# Side chains at the interface of a minibinder and FaeA-like protein

The target is FaeA-like protein from Pantoea.

Target sequence: MKNLAYKIQCEAKWNQLQETEKKPKMKDVMMCLIKRQAEGIMTRDVADECDMSIYAARNWLLKLENNGLLKKEPGRKSCKWFIL

Starting binder: GMRDVIRRLREALAGDPAASSLFEAVLSRALRRGRSRTASGLAEELISVLFEIFEENVDRLSPREREELARAFRKAIREMFRIGQEAKAAEEAQ

Co-folded model of the target and the binder:
């Protein structure tokens, strides 16, 4: 429990170097899901709202699922995602 | 105000040591930057910094540590979003 806080890196110098970068797409994708927590969101809707291709949106959603932040609705044909 | 957002977030996360620790790291970084002037602006900055910290750390953690970070992250961002939306609504009602 306390080990998590000690492992988080909080280097102000590196954060300053990164501030000029457009960083975004993970945050933008997650905000789409947070706004639609109860209903979930389709991959195509993420692509449209975040102004990216369907393939890019799918790749972000898979990355977030692998990191434990969201989950795809069960089913081989499902394109809907829910925040965990 | 900003102090009220901080107090409410501390209270909301106090029952969860991992989420509380994550919140304090996020808050420390946001306050060192000193960019926020409003309660809703602070909540938005906290969310942005939360993603920065997550992205900086997730790839170097073990699977168990990653699961713990993800759980703490989900709790923190839900509270930040809720409290931020309430602050924004209060500001717009003025």
């Amino acid at each position: 429990m306390k080990n998590l806080a000690y492992k988080i890196q909080c280097e102000a110098k590196w954060n300053q170097l990164q501030e000029t970068e457009k960083k975004p797409k993970m945050k933008d994708v997650m905000m789409c899901l947070i706004k639609r927590q109860a209903e979930g969101i389709m991959t195509r809707d993420v692509a449209d709202e975040c102004d990216m291709s369907i393939y890019a949106a799918r790749n972000w959603l898979l990355k977030l699922e692998n990191n434990g932040l969201l989950k795809k609705e069960p089913g081989r044909k499902s394109c809907k995602w829910f925040i965990l | 105000g900003m102090r009220d957002v901080i107090r409410r977030l501390r209270e909301a996360l106090a029952g969860d040591p991992a989420a509380s620790s994550l919140f304090e790291a996020v808050l420390s970084r946001a306050l060192r930057r000193g960019r926020s002037r409003t309660a809703s602006g602070l909540a938005e900055e906290l969310i942005s910094v939360l993603f920065e910290i997550f992205e900086e750390n997730v790839d170097r953690l073990s699977p168990r540590e990653r699961e713990e970070l993800a759980r703490a992250f989900r709790k923190a961002i839900r509270e930040m979003f809720r409290i931020g939306q309430e602050a924004k609504a209060a500001e717009e009602a003025q």

All structures and binding outcomes here are computed predictions, not measurements.

## Helix 4 near target K7, helix 3 near target N67

The first mutant carries two binder replacements, A to G at position 18 and E to L at position 65. Taken together, they are predicted to disfavor binding. Binder A18 has no stable target contact, while E65 forms a salt bridge with target K7. The mutant cannot be placed reliably. Leucine cannot keep that bridge and glycine may loosen helix 2, so either could be responsible. The starting binder remains the current lead.

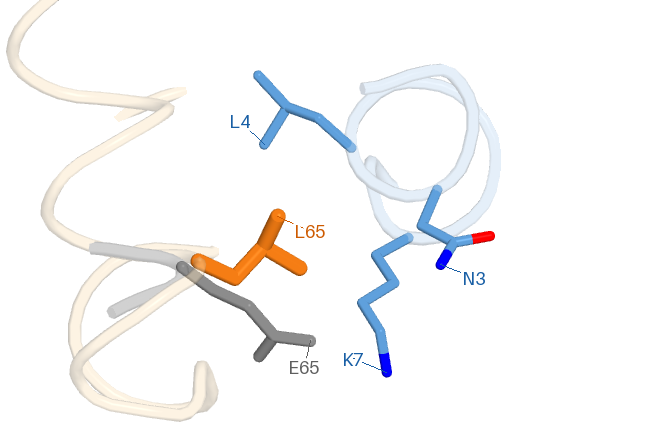
E to L at position 65, overlaid on the earlier pose near target N3, L4 and K7, with the old side chain gray, the new one orange and target residues blue. These views use one predicted model apiece and draw its polar contacts as dashes; the text goes by what most predictions agree on, which may be fewer bonds.

With F to Y at position 54, the binder is expected to bind more strongly. Both rings rest against target M26 and L69, but tyrosine turns a simple contact with target N67 into a hydrogen bond, which probably explains the gain. This mutant becomes the current lead.

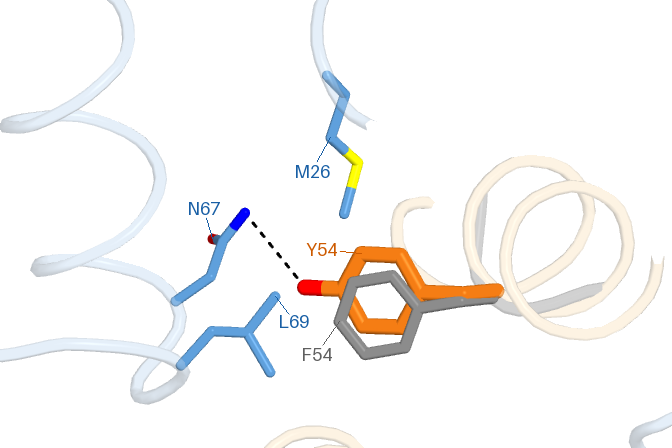
F to Y at position 54, with target M26, N67 and L69.

## Polar side chains on helices 3 and 4

For S to L at position 48 with E to I at position 56, predicted affinity falls far below that of the current lead. Binder L48 touches target K27 but loses serine's hydrogen bond to it. Binder E56 only grazes target Q9 and E11, whereas I56 meets target L17. Binder A70 also leaves target G68. The lost hydrogen bond may matter, but neither replacement is tested alone.

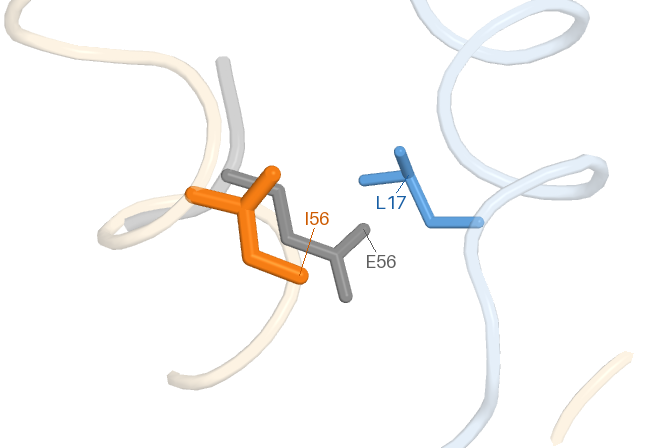
E to I at position 56 beside target L17, with the old binder overlaid on the new pose.

The mutant with R to A at position 78 is predicted to lose much of its affinity. Binder R78 hydrogen-bonds to target Q37 and the backbone of target I83 and L84. Alanine has neither the reach nor the donor groups for this, which may be why no dependable binding mode emerges.

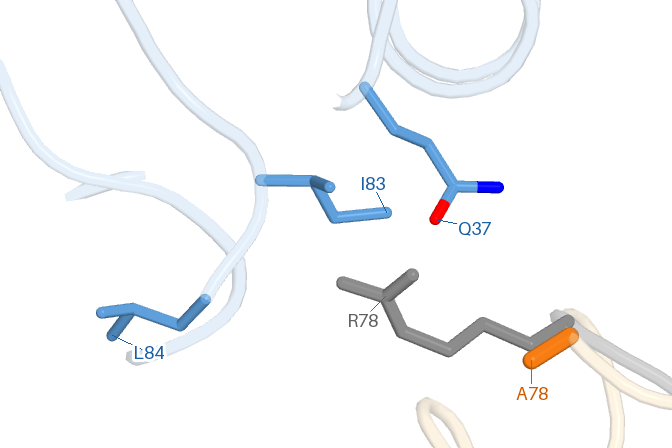
R to A at position 78, with target Q37, I83 and L84.

Between the current lead and the mutant with E to D at position 55, the better predicted binder is the current lead. Binder E55 lies against target M26, while D55 touches target K23 instead. The charge is unchanged, so glutamate's extra length seems to be what counts.

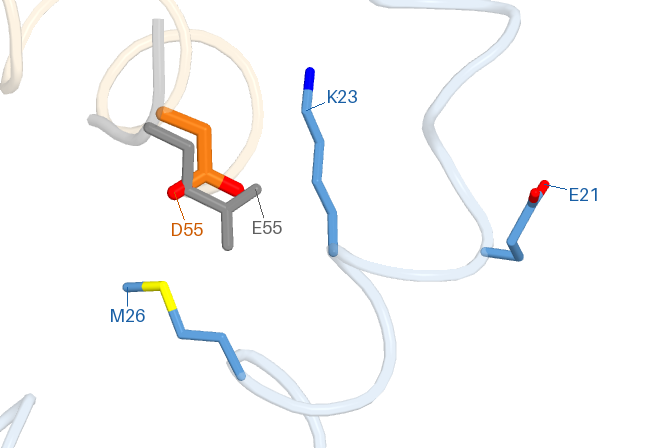
E to D at position 55, with target E21, K23 and M26.

## Hydrophobic contacts from target I8 to K35

Taken on its own, F to V at position 51 is predicted to disfavor binding. Binder F51 spans target M26, K27 and M30. The smaller valine loses M26, a plausible cause, and the binder shifts. Binder E52 and R60 gain salt bridges to target K27 and E11, respectively, but helix 4 gives up contacts with target G68, L69 and I83.

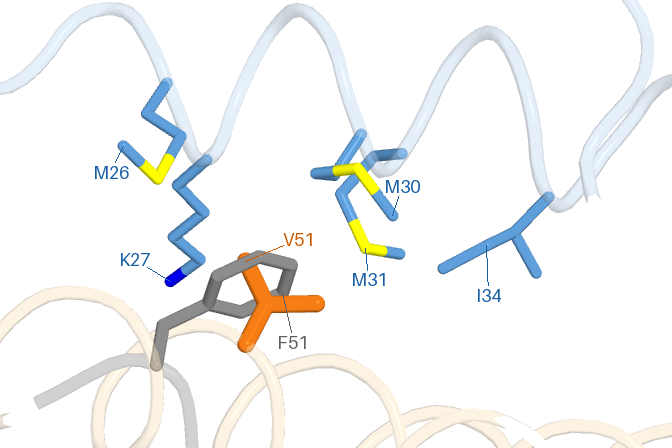
F to V at position 51, with target M26, K27, M30, M31 and I34.

With F to Y at position 51, the binder is expected to bind far less strongly. No trustworthy pose results, so the cause is uncertain. The added hydroxyl may be crowded, or lack a partner, where phenylalanine meets target M26, K27 and M30.

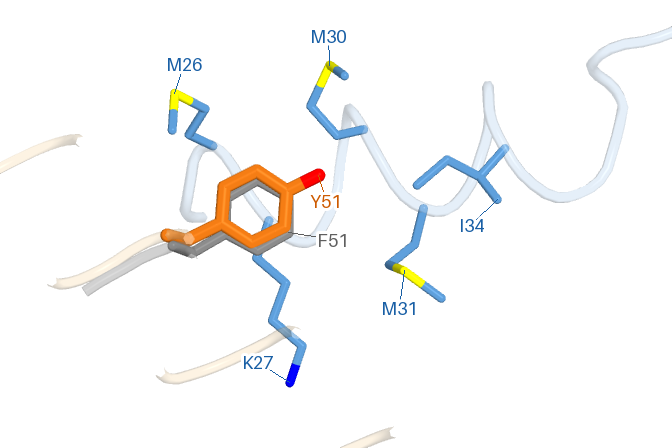
F to Y at position 51, with target M26, K27, M30, M31 and I34.

For L to Y at position 22, predicted affinity is greatly diminished. Both side chains touch target I8 from helix 2, so the local contact does not explain the drop. The effect may be indirect, since binder A70 loses target G68 and binder F81 loses target M31.

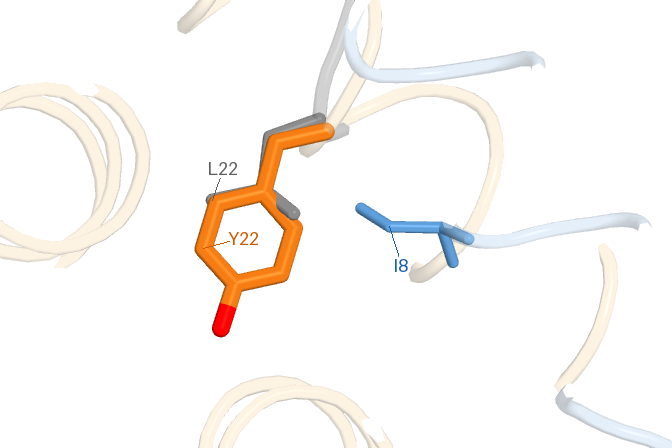
L to Y at position 22, with target I8.

The mutant with F to V at position 81 is predicted to suffer a large loss of affinity. Binder F81 covers target M31, I34 and K35, while valine reaches only I34, suggesting that this patch needs a broad side chain. Binder R78 also loses its bond to target I83, and new contacts with target N15, Q16 and K27 apparently fail to compensate.

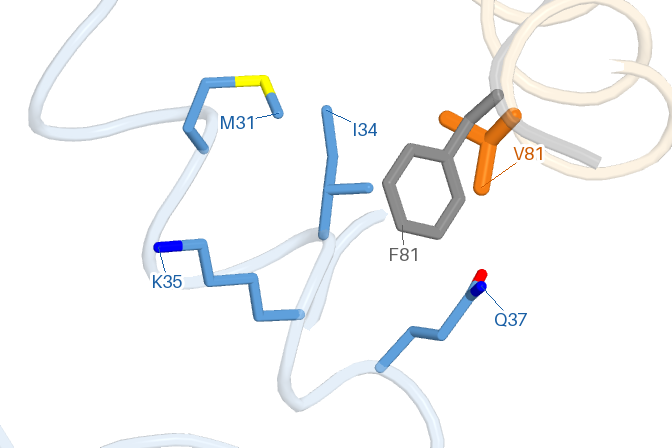
F to V at position 81, with target M31, I34, K35 and Q37.

Between the current lead and a mutant with F to M at position 51 plus R to Q at position 78, the current lead is by far the better predicted binder. The mutant has no well-defined pose. Methionine removes the ring lying against target M26, K27 and M30, and the shorter, neutral glutamine may miss arginine's bonds to target Q37, I83 and L84. Their effects cannot be separated.

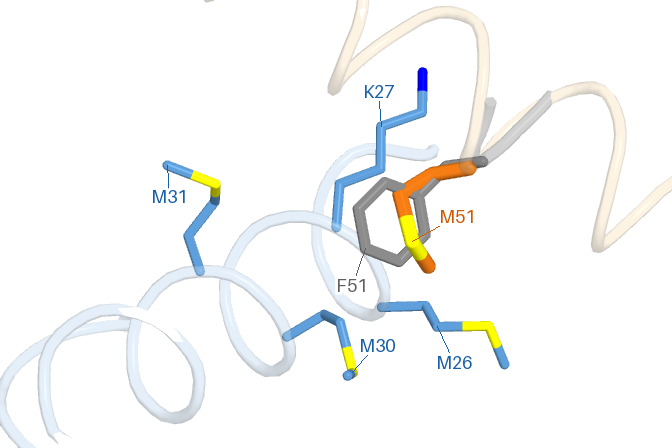
F to M at position 51, with target M26, K27, M30 and M31.

Taken together, F to V at position 51 and F to Y at position 81 are predicted to favor binding greatly. Binder V51 now holds target M26 and K27, giving up M30, while Y81 keeps phenylalanine's contacts with target M31, I34 and K35. Binder F73 gains target M26 and binder S48 settles against target K27, though binder A70 leaves target G68.

Valine alone is unfavorable, so its effect evidently depends on position 81, perhaps because the pair seats the helices differently. Tyrosine is not tested alone there, leaving its separate contribution unknown. Both replacements join Y54 in the current lead.

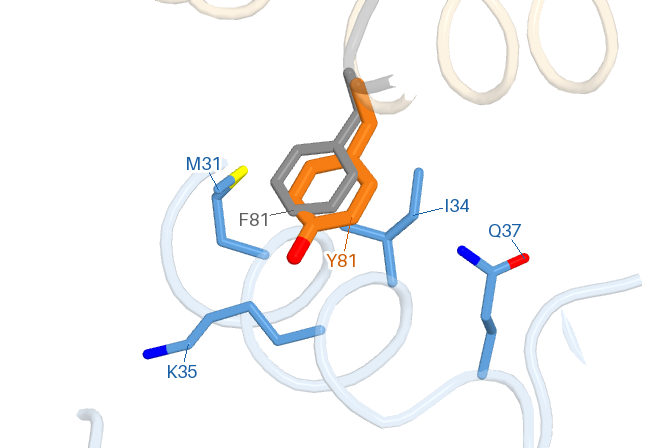
F to Y at position 81, with target M31, I34, K35 and Q37.

With I to L at position 77, the binder is expected to bind more strongly. The contact moves from target I34 to target M30. Leucine branches farther from the backbone, which may help it cover the methionine that binder position 51 no longer touches. L77 is carried into the current lead.

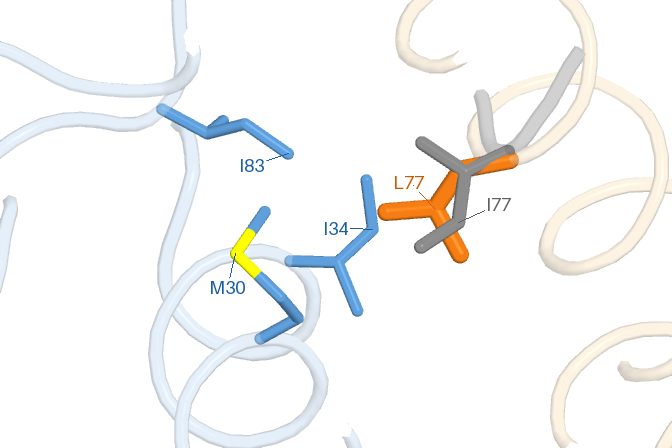
I to L at position 77, with target M30, I34 and I83.

For F to N at position 73, predicted affinity drops sharply. Binder F73 sits against target M26 and L69, and the mutant cannot be positioned with confidence. A small polar amide is probably a poor match for these nonpolar side chains.

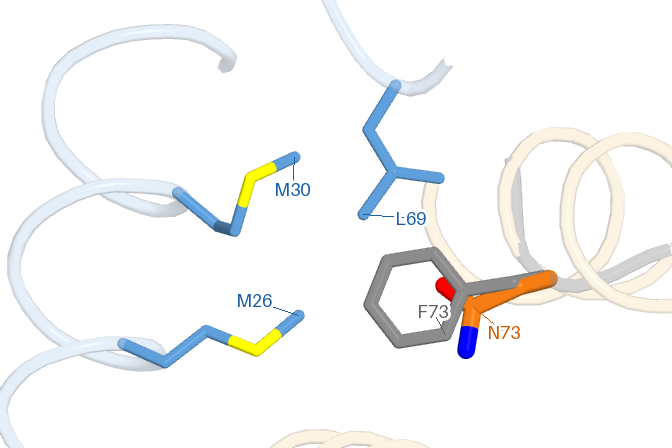
F to N at position 73, overlaid on the earlier pose, with target M26, M30 and L69.

## The surface of helix 3 and the region around target G68

The mutant with E to D at position 45 is predicted to keep about the same affinity. Neither side chain makes lasting contact with the target, so shortening it probably changes little. The current lead keeps E45.

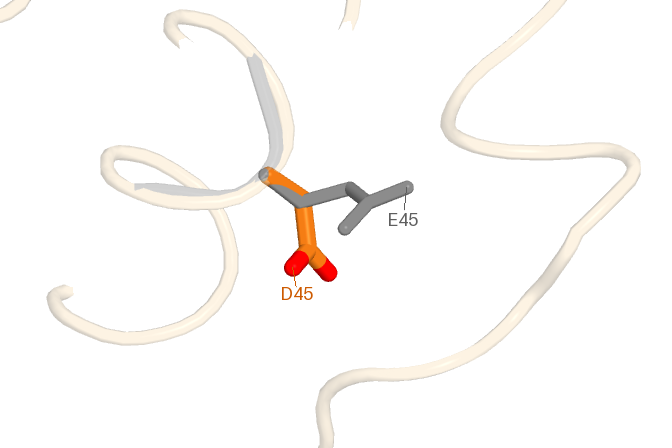
E to D at position 45, with the old binder overlaid on the new pose and no target residue near enough to draw.

Between the current lead and the mutant with Y to S at position 54, the predictions strongly prefer the current lead. The mutant yields no reliable pose. Serine keeps a hydroxyl, but it is probably too short to bond to target N67 and has no ring to cover target M26 and L69.

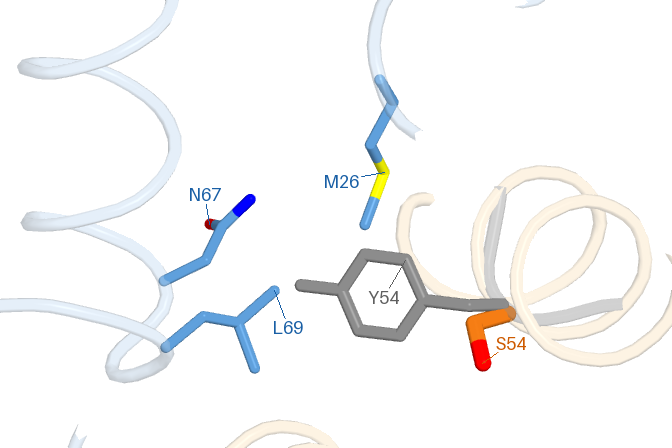
Y to S at position 54, overlaid on the earlier pose, with target M26, N67 and L69.

Taken on its own, R to E at position 74 is predicted to disfavor binding heavily. Binder R74 hydrogen-bonds to the backbone of target G68 and L84 and lies along target L69 and L84. Glutamate still touches L69 and L84 and adds target I83, but the hydrogen bonds vanish, presumably because a carboxylate cannot donate to backbone carbonyls. R74 stays.

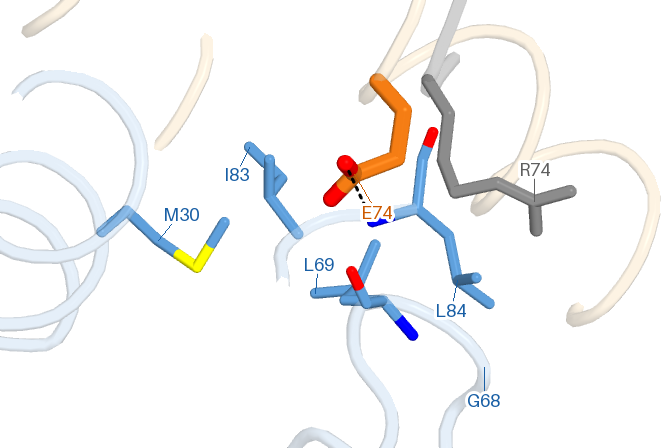
R to E at position 74, with target M30, G68, L69, I83 and L84.

## The whole interface

The best design combines F to V at position 51, F to Y at position 54, I to L at position 77 and F to Y at position 81. It is predicted to bind far better than the starting binder, through a confidently modelled interface.

Final binder: GMRDVIRRLREALAGDPAASSLFEAVLSRALRRGRSRTASGLAEELISVLVEIYEENVDRLSPREREELARAFRKALREMYRIGQEAKAAEEAQ

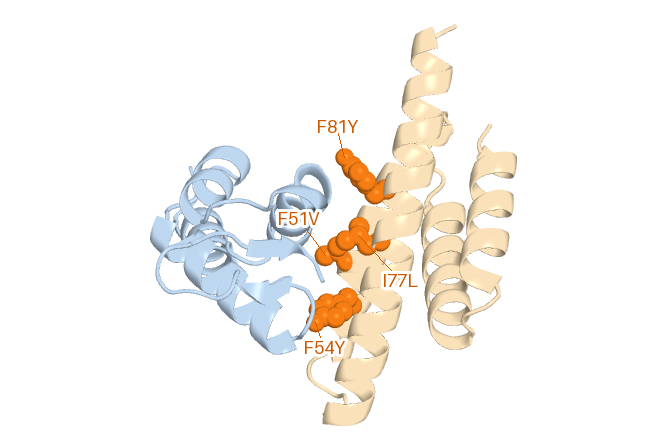
The final complex, with the target pale blue, the binder pale orange and side chains that differ from the start as orange spheres.

The predictions favor a binder whose helices 3 and 4 cover the nonpolar surface of target M26, M30, M31, I34 and L69. On the binder, they prefer phenylalanine at 73, leucine at 77, a broad aromatic ring at 81, and tyrosine at 54, where a hydroxyl reaches target N67. Valine at 51 is favored when paired with tyrosine at 81, but not alone.

Around this core, they favor binder arginines at 74 and 78 as hydrogen-bond donors to the target backbone, glutamate at 55 and, less certainly, serine at 48. They argue against shrinking the rings at 54, 73 or 81, replacing either arginine, or introducing tyrosine at 22 or 51.